Biochemist: The surface this binder covers is a helix, the loop after it and part of another helix on a peptidase C39 domain-containing protein from the Microgenomates group.

The target sequence is: MKEIAQMSALGCGVACTASILGMSYQEAEILFLDGRRKAKEIGFYCREIVEVLARAGLDYDYKLIEEIPGNLEFVSGDIVFLKKSEKYPNGHYLLREGWNRWMDPWYNFPNEDRKAGSIRDLPEEPIYIIYPVDTYRRNLRQKKN

The starting design, an 82-residue minibinder, is: GPSLEEIEDLLELIAEVLEHIKNPKIINLILTVGIANTMKIAGLPFNEEYVKKAFNAFMKGGAKKLRKYFKKLAKKLFKMTQ

The predicted pose of the binder on its target:
């Protein structure tokens, strides 16, 4: 997956979507309803990201992480939404690149010449996961008892 | 409702994004979703025929023909909001 920097302050979800779809940031932004304005001013709900990925032919869903029993194992292509904090007053989306790596669409925060980068540890608590439905391993592990 | 200029700007963004794309599946996706989103912002029901015409214009003459079609479409969509 290609690392994509967000181009707007609230465009992290767009950047994660662009990376999954193999698109530029600007190409993915257009797939979101009112995407340019929302990336600047509002941000995006998990449902909006899921809907865009579905329109592109990828079957994703989302859940509150606290509702997932057992240990959550992340796989490549998962997106997490981080808890709101001083650094991220509107939360923040990161993309799972692979084992022990996340793409951060604003790696050089708060520099407005934004760059993507790879990190090992999430900077805040993840509260939502957006995941490919075909990777049911976490749900199947829930039911082994 | 959106002004004519706002509709024109939304459609122009689609044309800008498509300027150098060659993959027909990606072109169709961007046109379909981009036009649907423009129409939803305008409060209009989606009409697949606009996508078909835009796709045909783009495949025949690239971004230049698409922009010509989008100029017509913007006026039509704006009139429908009146």
């Amino acid at each position: 997956m290609k690392e994509i920097a967000q181009m707007s302050a609230l465009g992290c979800g767009v950047a994660c979507t662009a990376s999954i779809l193999g698109m530029s940031y600007q190409e993915a932004e257009i797939l979101f309803l009112d995407g340019r304005r929302k990336a600047k001013e509002i941000g995006f709900y998990c449902r909006e990201i899921v809907e865009v990925l579905a329109r592109a032919g990828l079957d994703y869903d989302y859940k509150l992480i606290e509702e997932i029993p057992g240990n959550l194992e992340f796989v490549s292509g998962d997106i997490v939404f981080l808890k709101k904090s001083e650094k991220y007053p509107n939360g923040h989306y990161l993309l799972r690149e692979g084992w022990n790596r996340w793409m951060d669409p604003w790696y050089n925060f708060p520099n407005e010449d934004r760059k993507a980068g790879s990190i090992r540890d999430l900077p805040e608590e993840p509260i939502y996961i957006i995941y490919p439905v075909d990777t049911y391993r976490r749900n199947l592990r829930q039911k082994k008892n | 409702g959106p002004s004519l200029e706002e509709i024109e700007d939304l459609l122009e963004l689609i044309a800008e994004v498509l300027e150098h794309i060659k993959n027909p599946k990606i072109i169709n996706l961007i046109l379909t979703v981009g036009i649907a989103n423009t129409m939803k912002i305008a409060g209009l029901p989606f009409n697949e025929e606009y996508v078909k015409k835009a796709f045909n214009a783009f495949m025949k003459g690239g971004a230049k023909k698409l922009r010509k079609y989008f100029k017509k479409l913007a006026k039509k969509l704006f009139k429908m909001t009146q």

How should I read the comparisons?

Structural biologist: Every structure and binding outcome here is computed, not measured. Each variant is made from, and compared with, the best design so far, which I call the baseline.

Biochemist: What does Leu29Lys, in the binder's second helix, do?

Structural biologist: It is predicted to bind far worse. Leu29 rests against target Leu31 and Ala56, and with lysine the model finds no reliable placement for the binder. A charge probably suits this nonpolar patch poorly.

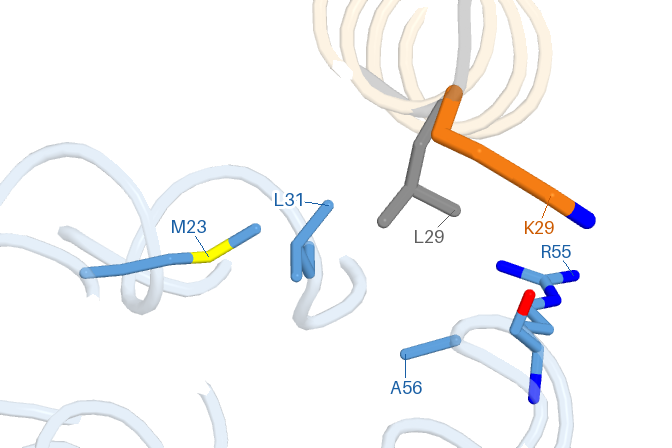
Leu29Lys overlaid on the baseline pose, with the old side chain gray, the new one orange and target Met23, Leu31, Arg55 and Ala56 blue. Here and below, any dashes link polar atoms that lie close in one sampled model; a bond that most other predictions lack is treated as absent in the text.

Biochemist: And Asn37Phe, further along that helix?

Structural biologist: A large predicted loss. Asn37 hydrogen-bonds to the target backbone at Ile30, Leu31 and Phe32, bonds to target Arg55 and touches target Leu33. A phenyl ring cannot make those hydrogen bonds, which may be why no convincing complex emerges.

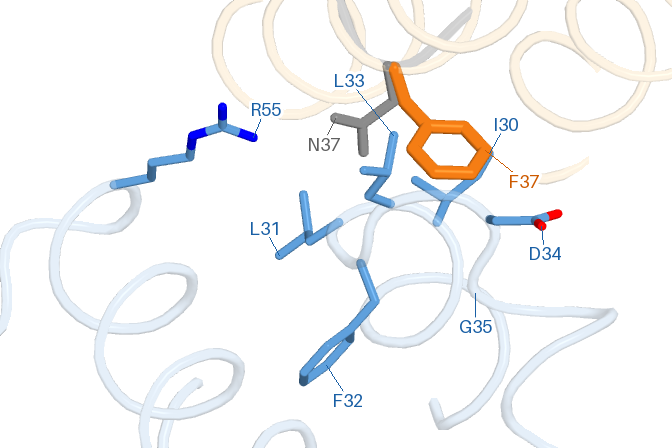
Asn37Phe overlaid on the baseline pose, beside target Ile30 through Gly35 and Arg55.

Biochemist: What about Asn37Ile?

Structural biologist: Computed binding goes down sharply, and the pose is uncertain. Isoleucine is smaller than phenylalanine but likewise offers the target backbone no polar partner.

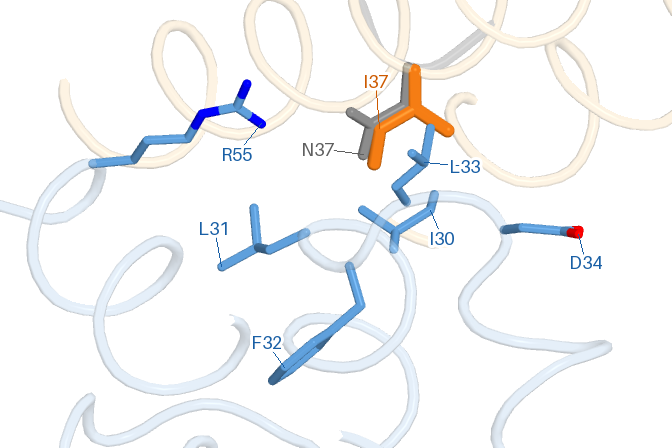
Asn37Ile overlaid on the baseline pose, beside target Ile30 through Asp34 and Arg55.

Biochemist: And Asn37Leu?

Structural biologist: It is much less likely to bind, by the model, and has no dependable pose. Leucine roughly matches asparagine's shape, so the missing amide seems to matter more than fit.

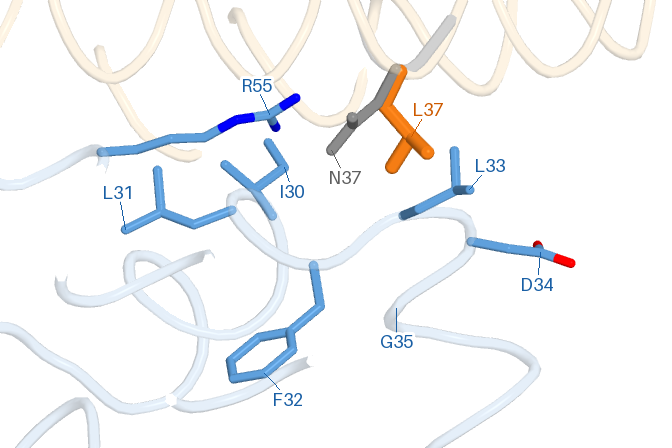
Asn37Leu overlaid on the baseline pose, beside target Ile30 through Gly35 and Arg55.

Biochemist: How does Asn37Tyr fare?

Structural biologist: It is expected to reduce affinity greatly, again without a trustworthy pose. Tyrosine can hydrogen-bond, but its hydroxyl probably lies too far out to replace the amide.

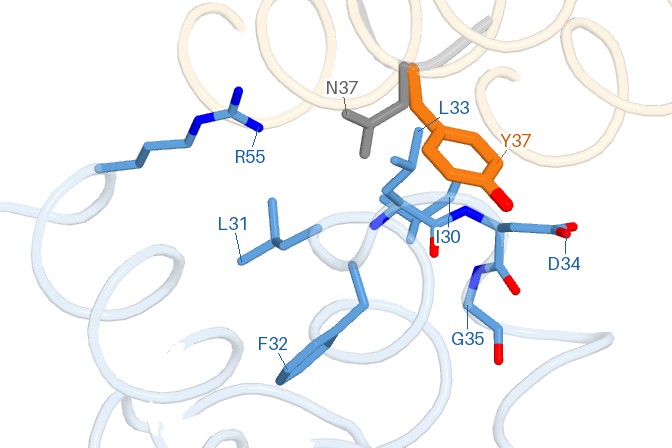
Asn37Tyr overlaid on the baseline pose, beside target Ile30 through Gly35 and Arg55.

Biochemist: What happens with Val17Leu, in the binder's first helix?

Structural biologist: It is predicted to bind much worse. Val17 nestles against target Gln26, Glu27 and Ile30. Leucine is also nonpolar, but its extra length may push the helices apart, though the modelled complex is too uncertain to show that.

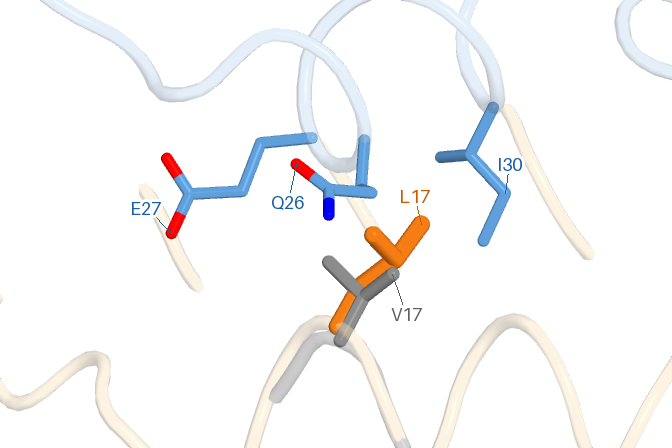
Val17Leu overlaid on the baseline pose, against target Gln26, Glu27 and Ile30.

Biochemist: And Ile41Tyr, in the second helix?

Structural biologist: That brings a predicted loss. Ile41 lies against Leu33 and Asp34 in the target's loop, whereas tyrosine only grazes them. The flat ring apparently fits there less well than a compact, branched side chain.

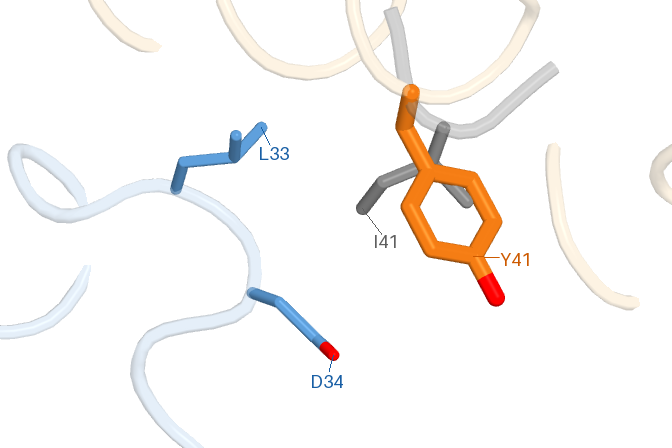
Ile41Tyr beside target Leu33 and Asp34.

Biochemist: What about Leu13Phe, in the first helix?

Structural biologist: Computed binding goes down. Both side chains contact target Ile30 and Arg36, but binder Asn37 loses its hydrogen bond to the backbone of target Leu31. The bulkier ring may shift how the binder sits.

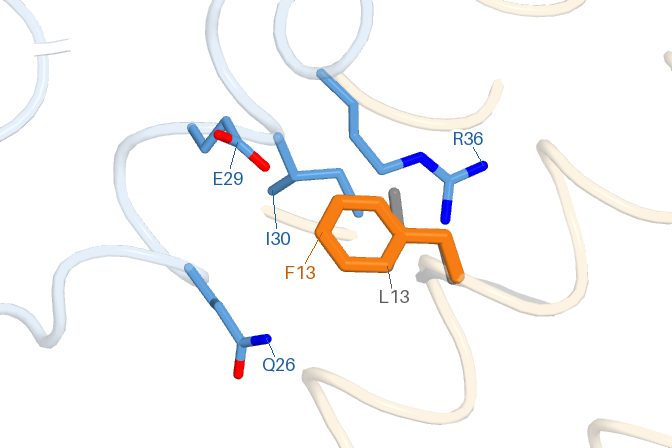
Leu13Phe among target Gln26, Glu29, Ile30 and Arg36.

Biochemist: How does Val33Ile, in the second helix, compare?

Structural biologist: It is predicted to bind worse. Isoleucine meets target Leu31 and Arg55 just as valine does, so the contacts leave this result unexplained.

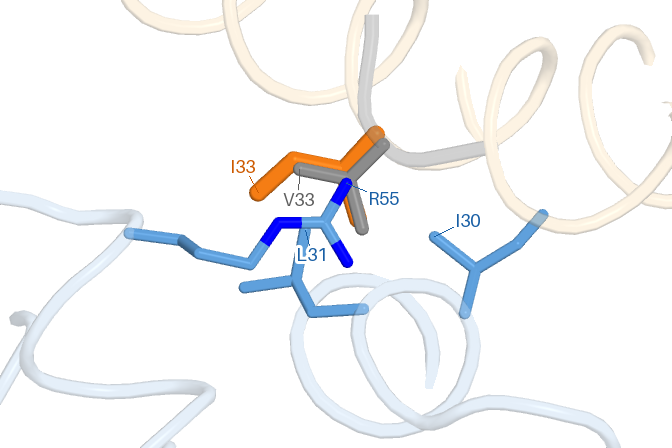
Val33Ile near target Ile30, Leu31 and Arg55.

Biochemist: And Ile14Gln, in the first helix?

Structural biologist: This mutation is expected to reduce affinity. Either residue touches target Ile30, but a polar amide is presumably a poorer partner for that hydrocarbon side chain.

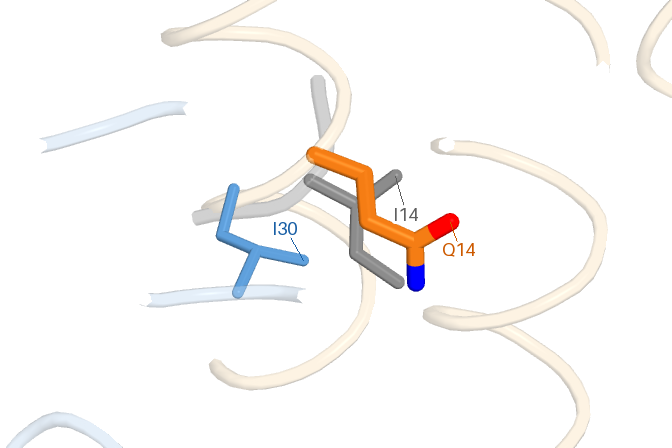
Ile14Gln beside target Ile30.

Biochemist: What does Lys40Leu do in the second helix?

Structural biologist: The variant is less likely to bind, by the model. Lys40 lies along target Leu33, which leucine scarcely reaches, and the bond from binder Asn37 to the backbone of target Leu31 disappears. Lysine's long carbon chain may be useful for packing here.

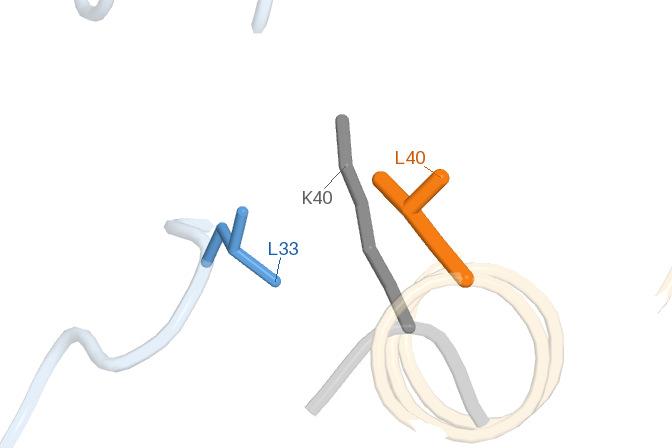
Lys40Leu beside target Leu33.

Biochemist: What about Asn37Glu?

Structural biologist: Computed binding goes down steeply, with no credible pose. Glutamate is polar, but unlike asparagine its charged side chain cannot donate hydrogen bonds, which the target's backbone carbonyls probably require. The starting design remains the baseline.

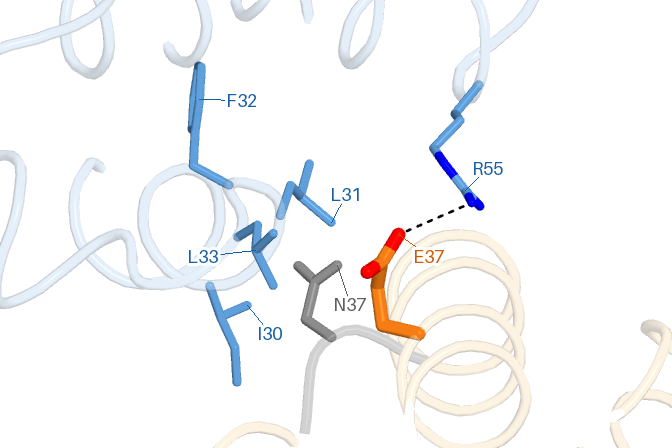
Asn37Glu near target Ile30 through Leu33 and Arg55.

Biochemist: And Ile30Val, in the binder's second helix?

Structural biologist: It is predicted to bind better and becomes the baseline. The binder's isoleucine contacts target Glu27, while the valine contacts target Ile30 instead. Trading a charged neighbor for a nonpolar one plausibly suits this hydrophobic side chain.

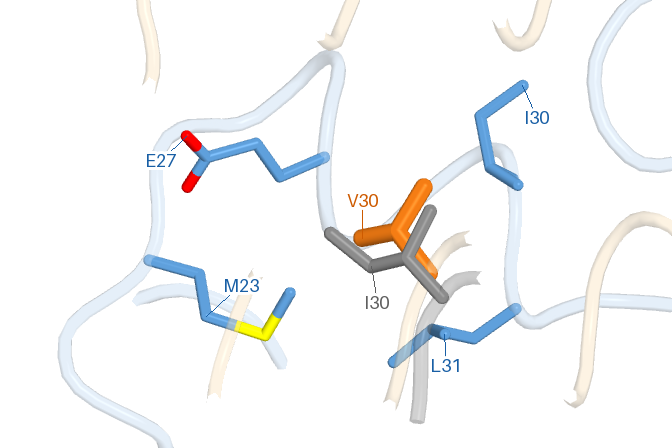
Binder mutation Ile30Val among target Met23, Glu27, Ile30 and Leu31.

Biochemist: What does Ile14Val do in the first helix?

Structural biologist: It gives a large predicted loss. Contact with target Ile30 persists, but binder Asn37 no longer hydrogen-bonds to target Arg55. Together with Ile14Gln, this suggests that position 14 needs both isoleucine's bulk and its nonpolar character.

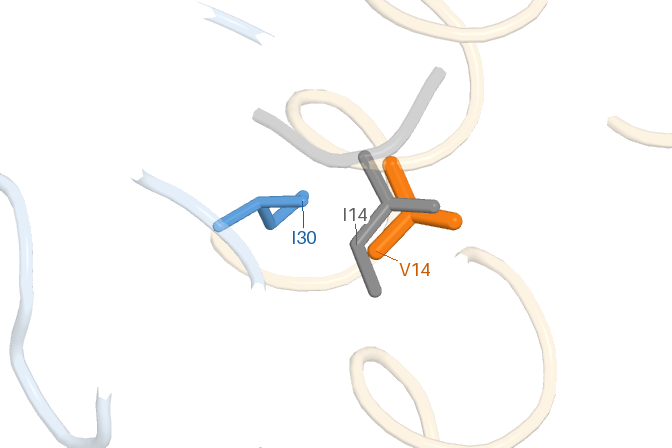
Ile14Val beside target Ile30.

Biochemist: And Asn37Ala?

Structural biologist: By the model, it is far less likely to bind. In this baseline, Asn37 bonds to the target's Ile30 and Leu31 backbone and to its Arg55, and touches its Leu33. Alanine yields no reliable pose. Since even a small replacement fares badly, crowding alone is unlikely to explain the losses at this position.

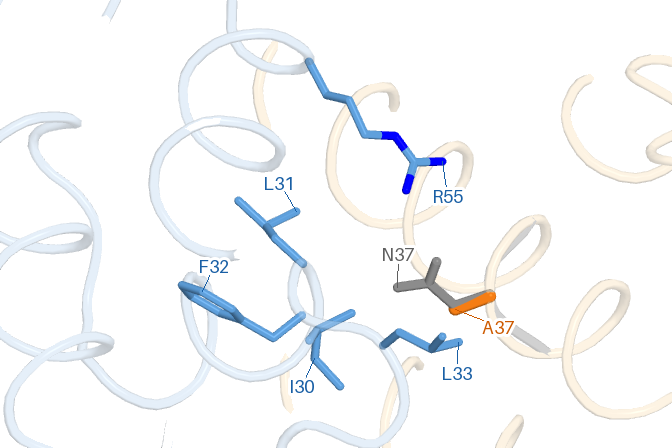
Asn37Ala overlaid on the baseline pose, beside target Ile30 through Leu33 and Arg55.

Biochemist: How does Ala36Asp, in the second helix, fare?

Structural biologist: It is expected to enhance affinity, and it joins Ile30Val in the baseline. Alanine only brushes target Arg55, whereas aspartate forms a salt bridge with it. That pairing seems to outweigh the costs: the arginine loses its hydrogen bond with binder Asn37 and now lies near the positive charge of binder Lys40.

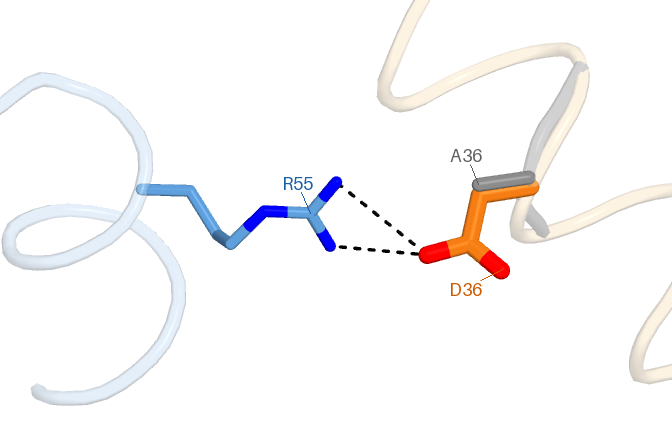
Ala36Asp beside target Arg55.

Biochemist: And Leu13Gln, in the first helix?

Structural biologist: Computed binding goes up, so the mutation is kept. Glutamine leans on target Arg36, as leucine does in the baseline, and the changes lie elsewhere. Binder Glu16 gains a salt bridge with that arginine, and binder Ile26 meets target Glu27. Meanwhile, binder Ile21 leaves target Glu27 and binder Val30 leaves target Ile30. A polar neighbor may help the arginine pair with Glu16 as the binder settles differently.

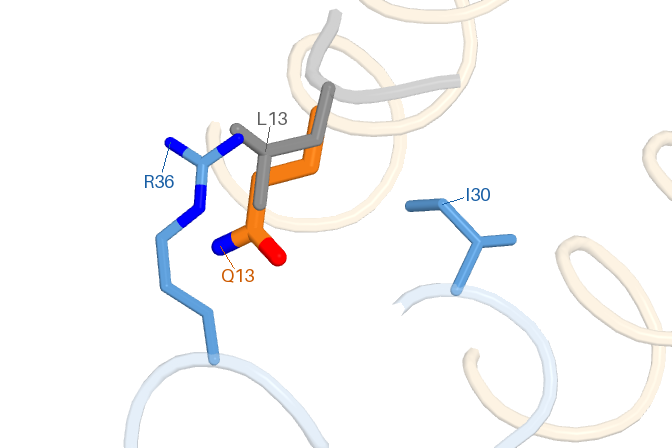
Leu13Gln near target Ile30 and Arg36.

Biochemist: Which design is best overall?

Structural biologist: Leu13Gln + Ile30Val + Ala36Asp, which is predicted to bind far better than the starting design and has a confidently modelled interface.

Its sequence is: GPSLEEIEDLLEQIAEVLEHIKNPKIINLVLTVGIDNTMKIAGLPFNEEYVKKAFNAFMKGGAKKLRKYFKKLAKKLFKMTQ

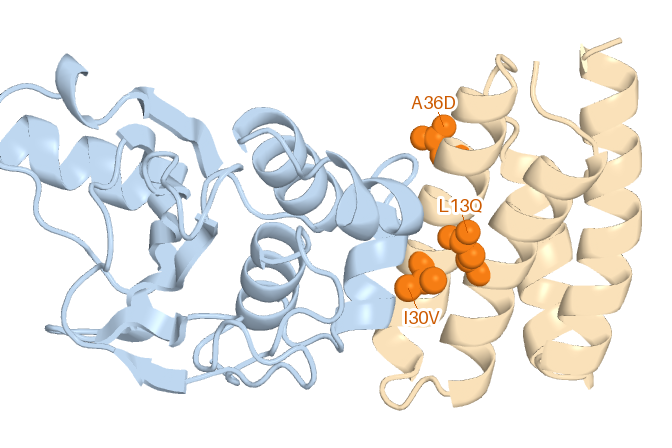
The final complex, with the target pale blue, the binder pale orange and the Leu13Gln + Ile30Val + Ala36Asp side chains as orange spheres.

Biochemist: So what does this target want from a binder?

Structural biologist: The predictions favor an asparagine at binder position 37, hydrogen-bonded to the target backbone where helix turns into loop. Around it they favor closely sized nonpolar side chains: binder Ile14 and Val17 on target Ile30, binder Leu29 and Val33 on target Leu31, and binder Ile41, alongside the long chain of Lys40, on target Leu33. Acidic partners suit the arginines, with binder Asp36 facing target Arg55 and binder Glu16 facing target Arg36. Glutamine is preferred at binder position 13 and valine at 30.

On the binder, they argue against replacing Asn37, putting lysine at 29, placing aromatic rings at 13 or 41, enlarging Val17 or Val33, shortening Lys40 to leucine, and making Ile14 smaller or polar.